Target, a GGDEF domain-containing protein from Pectobacterium aroidearum (possibly a single domain of it): MAIIDIDLFKNINDQYGHLAGDAVLKELAVLMRMSLRQEDLVARLGGEEFIILLKDISYQTAMMTIERIRKAIEQHTLEYDRQTLHFTISAGIAAYRSDLASVEDWIQLADANLYAAKRQGRNCVK

Starting antibody Fv: VH: EVQLVQSGAEVKKPGSSVKVSCKASGYNVAEYAHHWVRQAPGQSLEWIGYINPSNDRIDYNQKFKNRATLTVDNPTNTAYMELSSLRSEDTAFYYCVNHINFPDYWGQGTLVTVSS VL: DIQLTQSPSTLSASVGDRVTITCRASESISEGRINFLTWFQQKPGKAPKLLMYAASNRASGVPSRFSGSGSGTEFTLTISSLQPDDFATYYCQQDIDGRLSFGQGTKVEVK

In silico complex, binder last:
Amino acid sequence: MAIIDIDLFKNINDQYGHLAGDAVLKELAVLMRMSLRQEDLVARLGGEEFIILLKDISYQTAMMTIERIRKAIEQHTLEYDRQTLHFTISAGIAAYRSDLASVEDWIQLADANLYAAKRQGRNCVK
Amino acid sequence: EVQLVQSGAEVKKPGSSVKVSCKASGYNVAEYAHHWVRQAPGQSLEWIGYINPSNDRIDYNQKFKNRATLTVDNPTNTAYMELSSLRSEDTAFYYCVNHINFPDYWGQGTLVTVSS
Amino acid sequence: DIQLTQSPSTLSASVGDRVTITCRASESISEGRINFLTWFQQKPGKAPKLLMYAASNRASGVPSRFSGSGSGTEFTLTISSLQPDDFATYYCQQDIDGRLSFGQGTKVEVK
Repeated sequence: MAIIDIDLFKNINDQYGHLAGDAVLKELAVLMRMSLRQEDLVARLGGEEFIILLKDISYQTAMMTIERIRKAIEQHTLEYDRQTLHFTISAGIAAYRSDLASVEDWIQLADANLYAAKRQGRNCVK
Repeated sequence: EVQLVQSGAEVKKPGSSVKVSCKASGYNVAEYAHHWVRQAPGQSLEWIGYINPSNDRIDYNQKFKNRATLTVDNPTNTAYMELSSLRSEDTAFYYCVNHINFPDYWGQGTLVTVSS
Repeated sequence: DIQLTQSPSTLSASVGDRVTITCRASESISEGRINFLTWFQQKPGKAPKLLMYAASNRASGVPSRFSGSGSGTEFTLTISSLQPDDFATYYCQQDIDGRLSFGQGTKVEVK
């Protein structure tokens, strides 16, 4: 699984308003869906956070897929209310392991890597 | 396995400089941020600065900005912290800290003693 | 820069006691669900040992009697039943902007 979080999302809301933040969330969802297979699951986990479940692929292929999404977002320009918005994402990835006691433990592993991505300077996948 | 091994204890005179090394194994120093932190005897931890070769970012605590220099040497996989114009209040344990993943990896610490 | 203030500075306790340590930040150290707060344990003559990361996650090998909570500007470390090994000094740290700050420490000592 991958957990994706919009970098410095509060700054977007503070500078451009919450409707601009909502537009960023919608555009992110579209961009992620365009880069994923029909069988891959995308869901909103929280206010600025999304979860992606990548089925039946290696860890290496998962990393390449999420990195492709990150690059697409980094290069993307969102037009909203006559303004140009730029944003980036950070992501944490965790492979499924049979020794995991729960889905919550699996999420916690991905969260640890997301936290590492943000500490490393944001706009990266870990 | 990630390890950070620091250079040995040093005794210095006021006005001189010290350069502490932090040799990494298990990863490439050019890919990750490294922080330097010190702790004077009986006192709290104090951030000196970081160097992140992956994005060419270096930042310092304002207190040390004119005296501290952080570098990395890719061939030896080693990070360095140099502190100049030493004073007695610079007597402390100096730690390198790696921000790769959790847990954070700390060097064993280097005692620098500044006395006349 | 972001200042961290711990309370209390010193705490006297007995084995079996519930201990709570507070860390207060001068401004929010949260981004989304992520809290950029780390707790360390330090014993005399030793390097700091990672205890909690992202406010509420225990580091590997840390006993379940340690728990962390909080968000925004106020965070707590709780030891549910103090053990002899837990007499130490505890520090909080933040790194939301890559610039580290440390609390002044809380010494937990034998009553």

The target site comprised a helical face including D111, L114, Y115, K118, R119 and Q120, the following loop at G121–N123, and an adjacent acidic patch of D5, D7, E48 and E49. Residues are numbered sequentially along each chain. All structures and binding effects described here were computed, not measured.

## Mutant 1

Heavy-chain Y32F was combined with light-chain E31D. Y32 had packed against target Q120, while E31 had formed salt bridges with target K118 and R122 and a hydrogen bond to the L8 backbone. The pair was predicted to be severely damaging, and no reliable binding mode emerged. The shorter aspartate may have failed to reach its partners, although loss of the tyrosine hydroxyl could also have contributed.

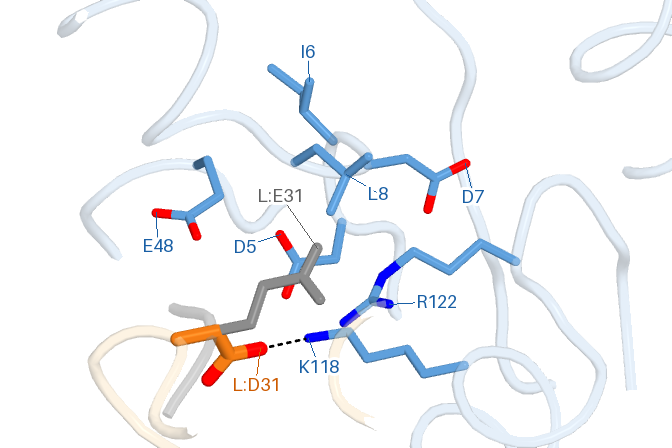
Light-chain E31D beside target L8, K118 and R122, with the old side chain gray, the new one orange and target residues blue. Only one of the repeated predictions is pictured each time, with dashes for its possible hydrogen bonds; the text goes by what most predictions agree on, which may be fewer bonds.

## Mutant 2

Heavy-chain N55K replaced an asparagine that only grazed target Q120. Predicted affinity rose, and this mutant became the working design. K55 lay against target G121 and hydrogen-bonded to the backbone of R122 and N123, while the heavy-chain A33 backbone gained a bond to Q120. Lysine's length probably brought a donor within reach of the loop's carbonyls.

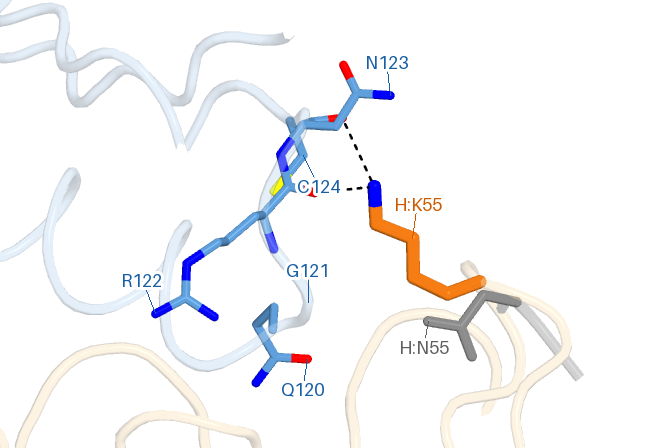
Heavy-chain N55K with target Q120–C124.

## Mutant 3

Light-chain F36H and T38S altered a phenylalanine resting on target Y115, K118 and R119 and a threonine at the edge of Y115. They were predicted to be harmless but offered no gain, and were not retained. H36 kept contact with Y115 and K118 but lost R119, and S38 stayed peripheral. New packing and hydrogen bonding between light-chain D95 and Y115 may have compensated.

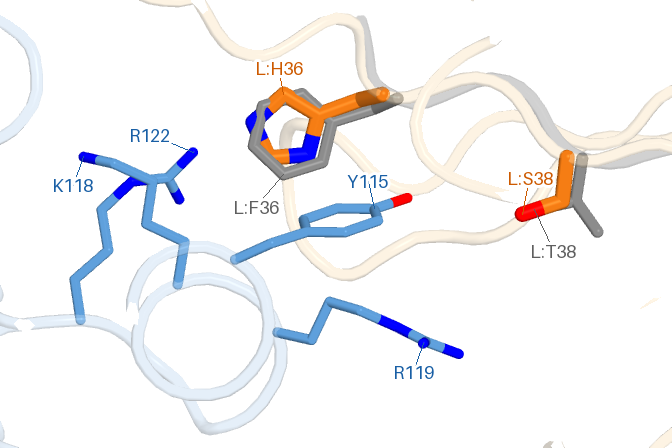
Light-chain F36H and T38S with target Y115, K118 and R119.

## Mutant 4

Heavy-chain F102Y accompanied light-chain I96N. F102 had packed against target Y115 and R119, and the I96 backbone had bonded to target R122. The combination was expected to reduce affinity and was discarded. Y102 touched A112 and Y115 but no longer R119, whereas N96 preserved the backbone bond. A displaced ring or the loss of a hydrophobic side chain could each have been responsible.

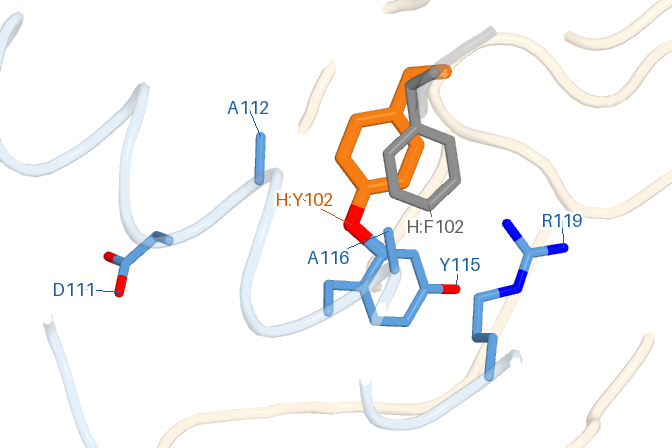
Heavy-chain F102Y with target A112, Y115 and R119.

## Mutant 5

Heavy-chain Y32H and A33T both lay at target Q120, which Y32 contacted through packing and A33 through a backbone hydrogen bond. Predicted affinity was essentially unchanged, so the working design stood. H32 made only marginal contact and T33 kept the bond, suggesting that close tyrosine packing was dispensable.

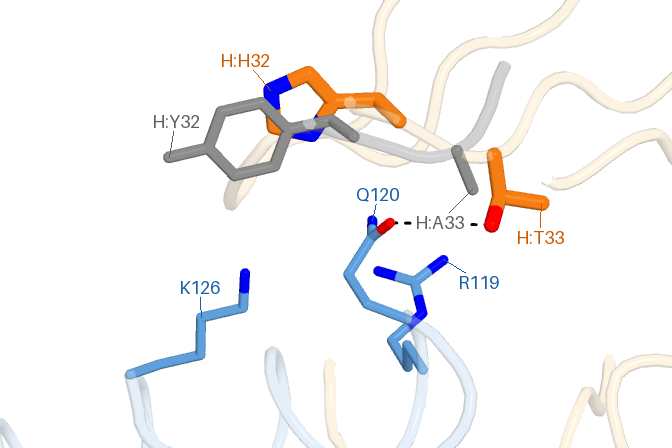
Heavy-chain Y32H and A33T with target R119 and Q120.

## Mutant 6

Heavy-chain H99R was paired with light-chain R33L. H99 had packed against and hydrogen-bonded to target R119, with its backbone bonded to Q120; R33 had formed salt bridges with target E49 and D111. Predicted affinity fell sharply, and the mutant was dropped. No dependable complex was modelled. Plausible causes were repulsion between the new arginine and R119, loss of the salt bridges, or both.

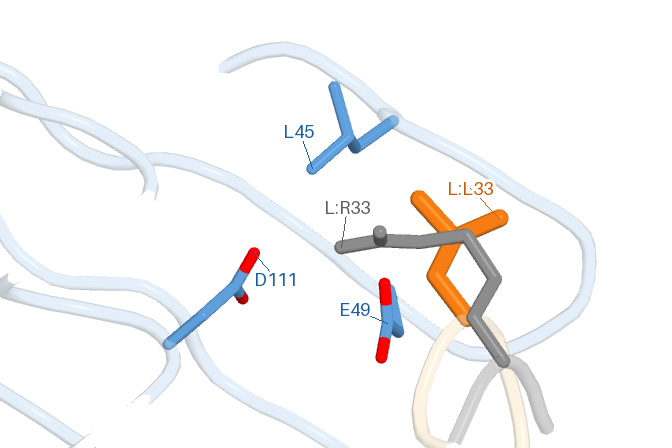
Light-chain R33L with target L45, E49 and D111.

## Mutant 7

Heavy-chain F102Q replaced the ring lying on target Y115 and R119, and light-chain G98L added a side chain where there had been no persistent contact. Together they were predicted to be advantageous, and both entered the working design. Q102 still packed against Y115, while L98 reached R119 and G121. Leucine may have covered previously exposed surface, including arginine's aliphatic stem, but neither substitution was tested alone.

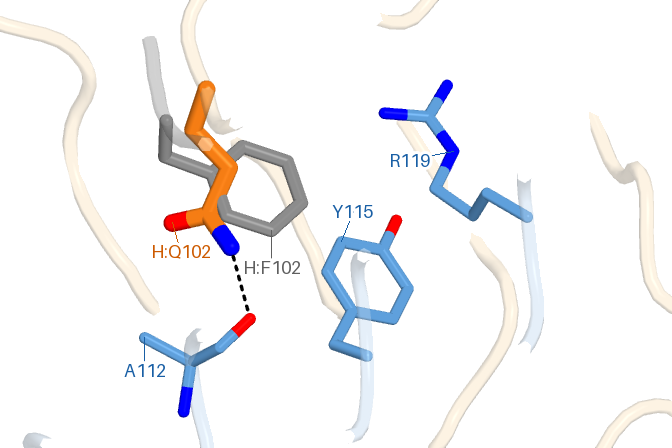
Heavy-chain F102Q with target A112, Y115 and R119.

## Mutant 8

Heavy-chain H99V removed the imidazole that hydrogen-bonded to target R119. It was predicted to be tolerated, without benefit, and histidine was kept. V99 preserved both the packing on R119 and the backbone bond to Q120, so the side-chain bond appeared to matter little. This did not resolve mutant 6, since arginine is much larger than valine and is charged.

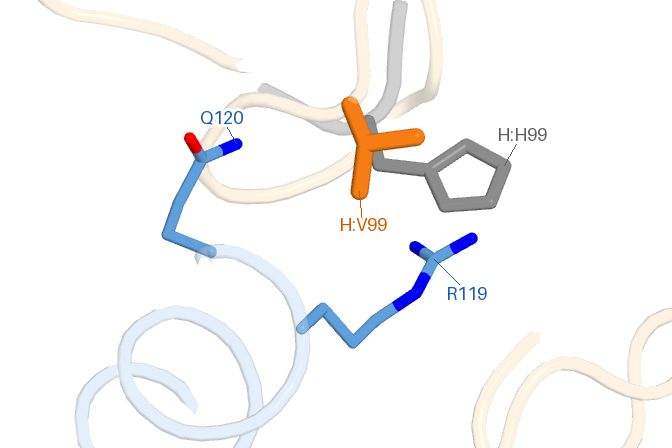
Heavy-chain H99V with target R119 and Q120.

## Mutant 9

Heavy-chain K55L and light-chain L98I changed the lysine bonded to the target R122–N123 backbone and the leucine covering R119 and G121. The pair was predicted to be harmful and was set aside. Both new residues packed on G121, but the lysine's bonds and the leucine's R119 contact were gone. Heavy-chain A33 and Y50 gained contacts with Q120 as Y32 lost its own, and light-chain E31 lost its bond to L8. Either substitution could have shifted the interface.

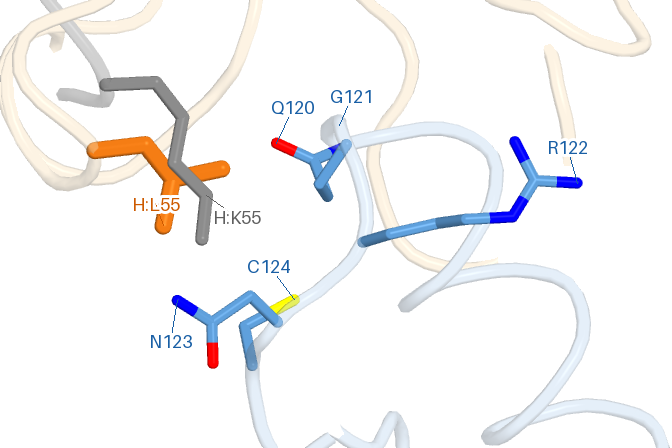
Heavy-chain K55L with target G121, R122 and N123.

## Mutant 10

Light-chain T38Q and Y53L affected a threonine that brushed target Y115 and R119 and a framework tyrosine packed against Y115. Predicted affinity fell, and neither was adopted. Light-chain Q38 and D95 gained hydrogen bonds to Y115 and L53 still touched it, but L98 lost contact with G121. The added bonds may not have offset the loss of aromatic packing or the cost of accommodating glutamine.

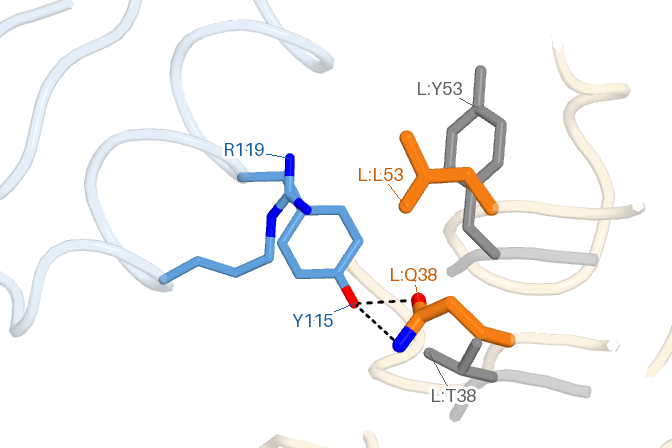
Light-chain T38Q and Y53L with target Y115 and R119.

## Mutant 11

Heavy-chain P103L replaced a proline without sustained target contact, and light-chain I34L replaced an isoleucine packed against target L114 and Y115. These substitutions were expected to enhance affinity and were carried forward. L34 kept the same partners, and L103 only skimmed R119. However, the heavy-chain Q102 backbone gained a bond to R119, and K55 packed on G121 again. Removing proline may have let the loop settle, though a better fit of L34 was also possible.

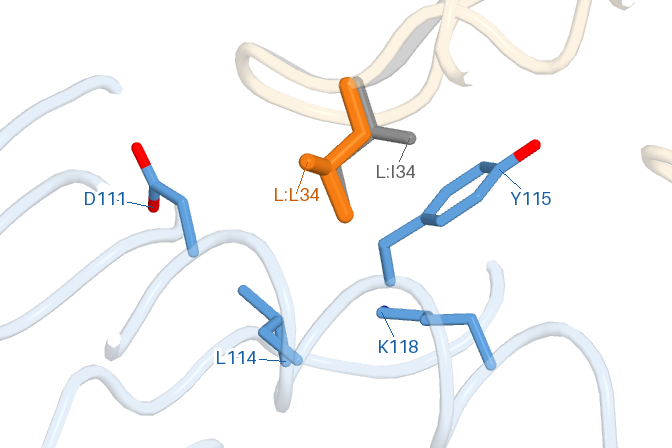
Light-chain I34L with target L114, Y115 and K118.

## Mutant 12

Light-chain N57Y replaced an asparagine hydrogen-bonded to target Q108. The computed effect on affinity was negligible, and asparagine remained. Y57 packed against Q108 instead, apparently an even exchange.

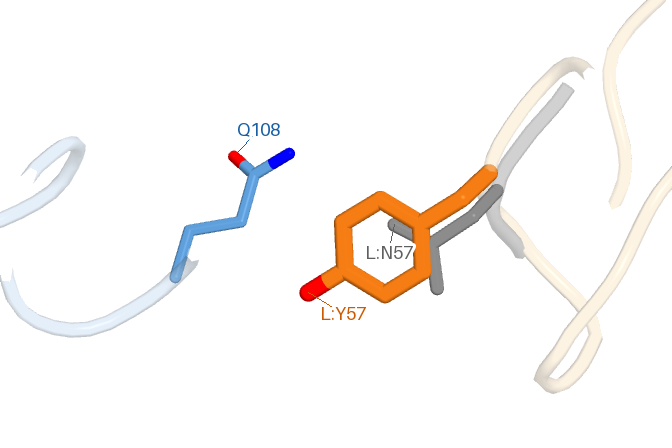
Light-chain N57Y with target Q108.

## Mutant 13

Light-chain G32A added a methyl group to a residue whose backbone bonded to target E48. It was predicted to be neutral and was not taken up. A32 packed against E48 and E49, and light-chain L34 reached K118. These gains were perhaps cancelled by loss of the backbone bond, lost packing at heavy-chain K55 and light-chain Y53, and the closer approach of light-chain E31 to the like-charged E48.

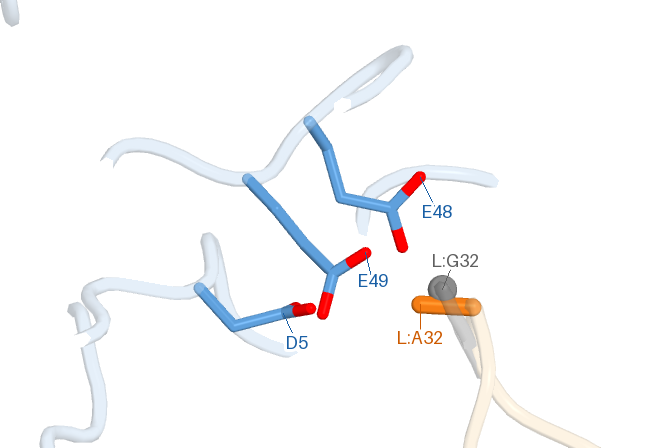
Light-chain G32A with target D5, E48 and E49.

## Mutant 14

Light-chain E31G deleted the side chain that bridged target K118 and R122 while lying near the acidic D5 and D7. This single substitution was predicted to be highly damaging, and glutamate was retained. G31 scarcely reached K118, and the neighboring G32 lost its bond to E48. New bonds from heavy-chain Q102 to target A112 and N113, and packing of light-chain L34 on D111, did not compensate. The glutamate's salt bridges and L8 bond probably outweighed any local repulsion, although glycine may also have loosened the loop.

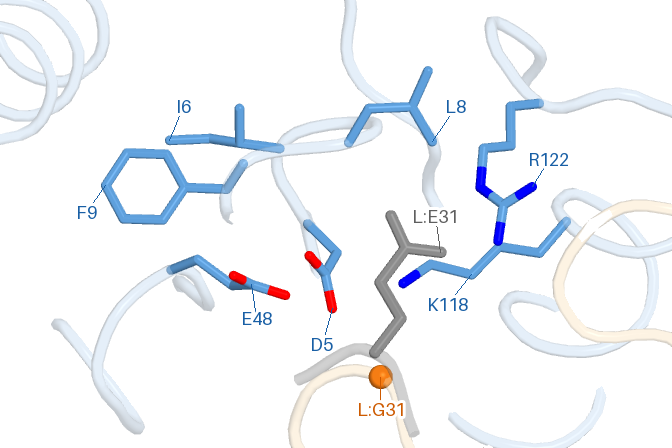
Light-chain E31G with target D5, L8, K118 and R122.

## Mutant 15

Heavy-chain V29I and A33M enlarged a valine with no lasting target contact and the alanine whose backbone bonded to target Q120. Predicted affinity held steady, leaving the working design unchanged. I29 stayed out of contact, while M33 kept the bond and added packing on Q120, to no evident benefit.

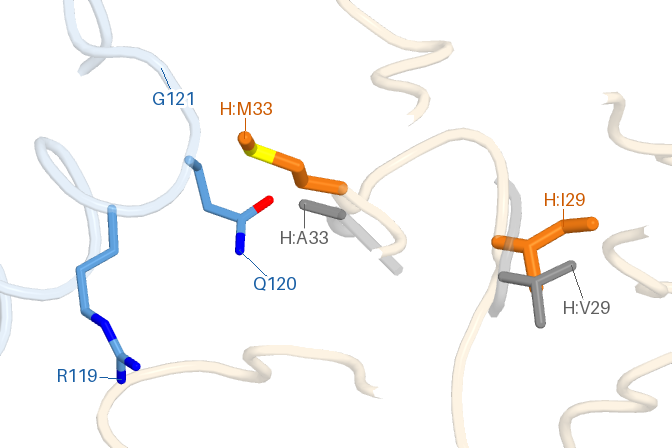
Heavy-chain V29I and A33M with target R119, Q120 and G121.

## Mutant 16

Light-chain E31R and R33E exchanged the charges of the residues paired with target K118/R122 and E49/D111, respectively. The swap was expected to reduce affinity greatly and was not kept. No credible bound arrangement was obtained. Although net charge was conserved, each residue would have faced like charges in the original orientation, a likely source of repulsion.

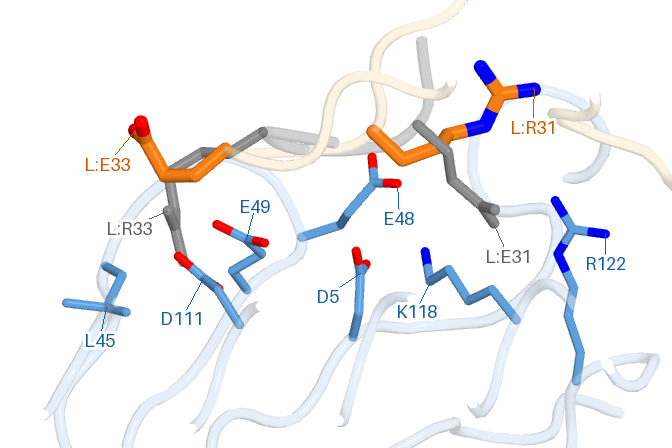
Light-chain E31R and R33E with target E49, D111, K118 and R122.

## Final design and site preferences

Mutant 11 was the best design overall, with a confidently modelled interface and a predicted affinity far above that of the starting antibody. It carried heavy-chain N55K, F102Q and P103L and light-chain I34L and G98L.

Final sequence: VH: EVQLVQSGAEVKKPGSSVKVSCKASGYNVAEYAHHWVRQAPGQSLEWIGYINPSKDRIDYNQKFKNRATLTVDNPTNTAYMELSSLRSEDTAFYYCVNHINQLDYWGQGTLVTVSS VL: DIQLTQSPSTLSASVGDRVTITCRASESISEGRLNFLTWFQQKPGKAPKLLMYAASNRASGVPSRFSGSGSGTEFTLTISSLQPDDFATYYCQQDIDLRLSFGQGTKVEVK

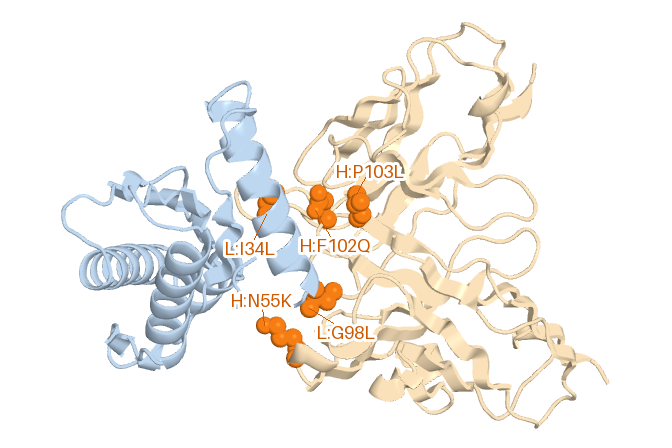
The final complex, with the target pale blue, the antibody pale orange and side chains that differ from the start shown as orange spheres.

The predictions favored matched charges: glutamate at light-chain 31 for target K118 and R122 and, on less direct evidence, arginine at light-chain 33 for E49 and D111. They also favored a long hydrogen-bond donor, lysine, at heavy-chain 55 for the R122–N123 backbone. In the best design, target Y115 was enclosed by light-chain L34, F36 and Y53 and heavy-chain Q102, while R119 paired with heavy-chain D104 and light-chain D95 and was covered by light-chain L98. The leucines at light-chain 34 and 98 and heavy-chain 103, like Q102, were supported only as members of paired substitutions.

Heavy-chain 33 and 99 bonded to Q120 through their backbones and accepted some side-chain variation, and extra packing on Q108, E48 or Q120 brought no predicted gain. The changes most strongly disfavored were those that shortened, removed or reversed the charged side chains at light-chain 31 and 33.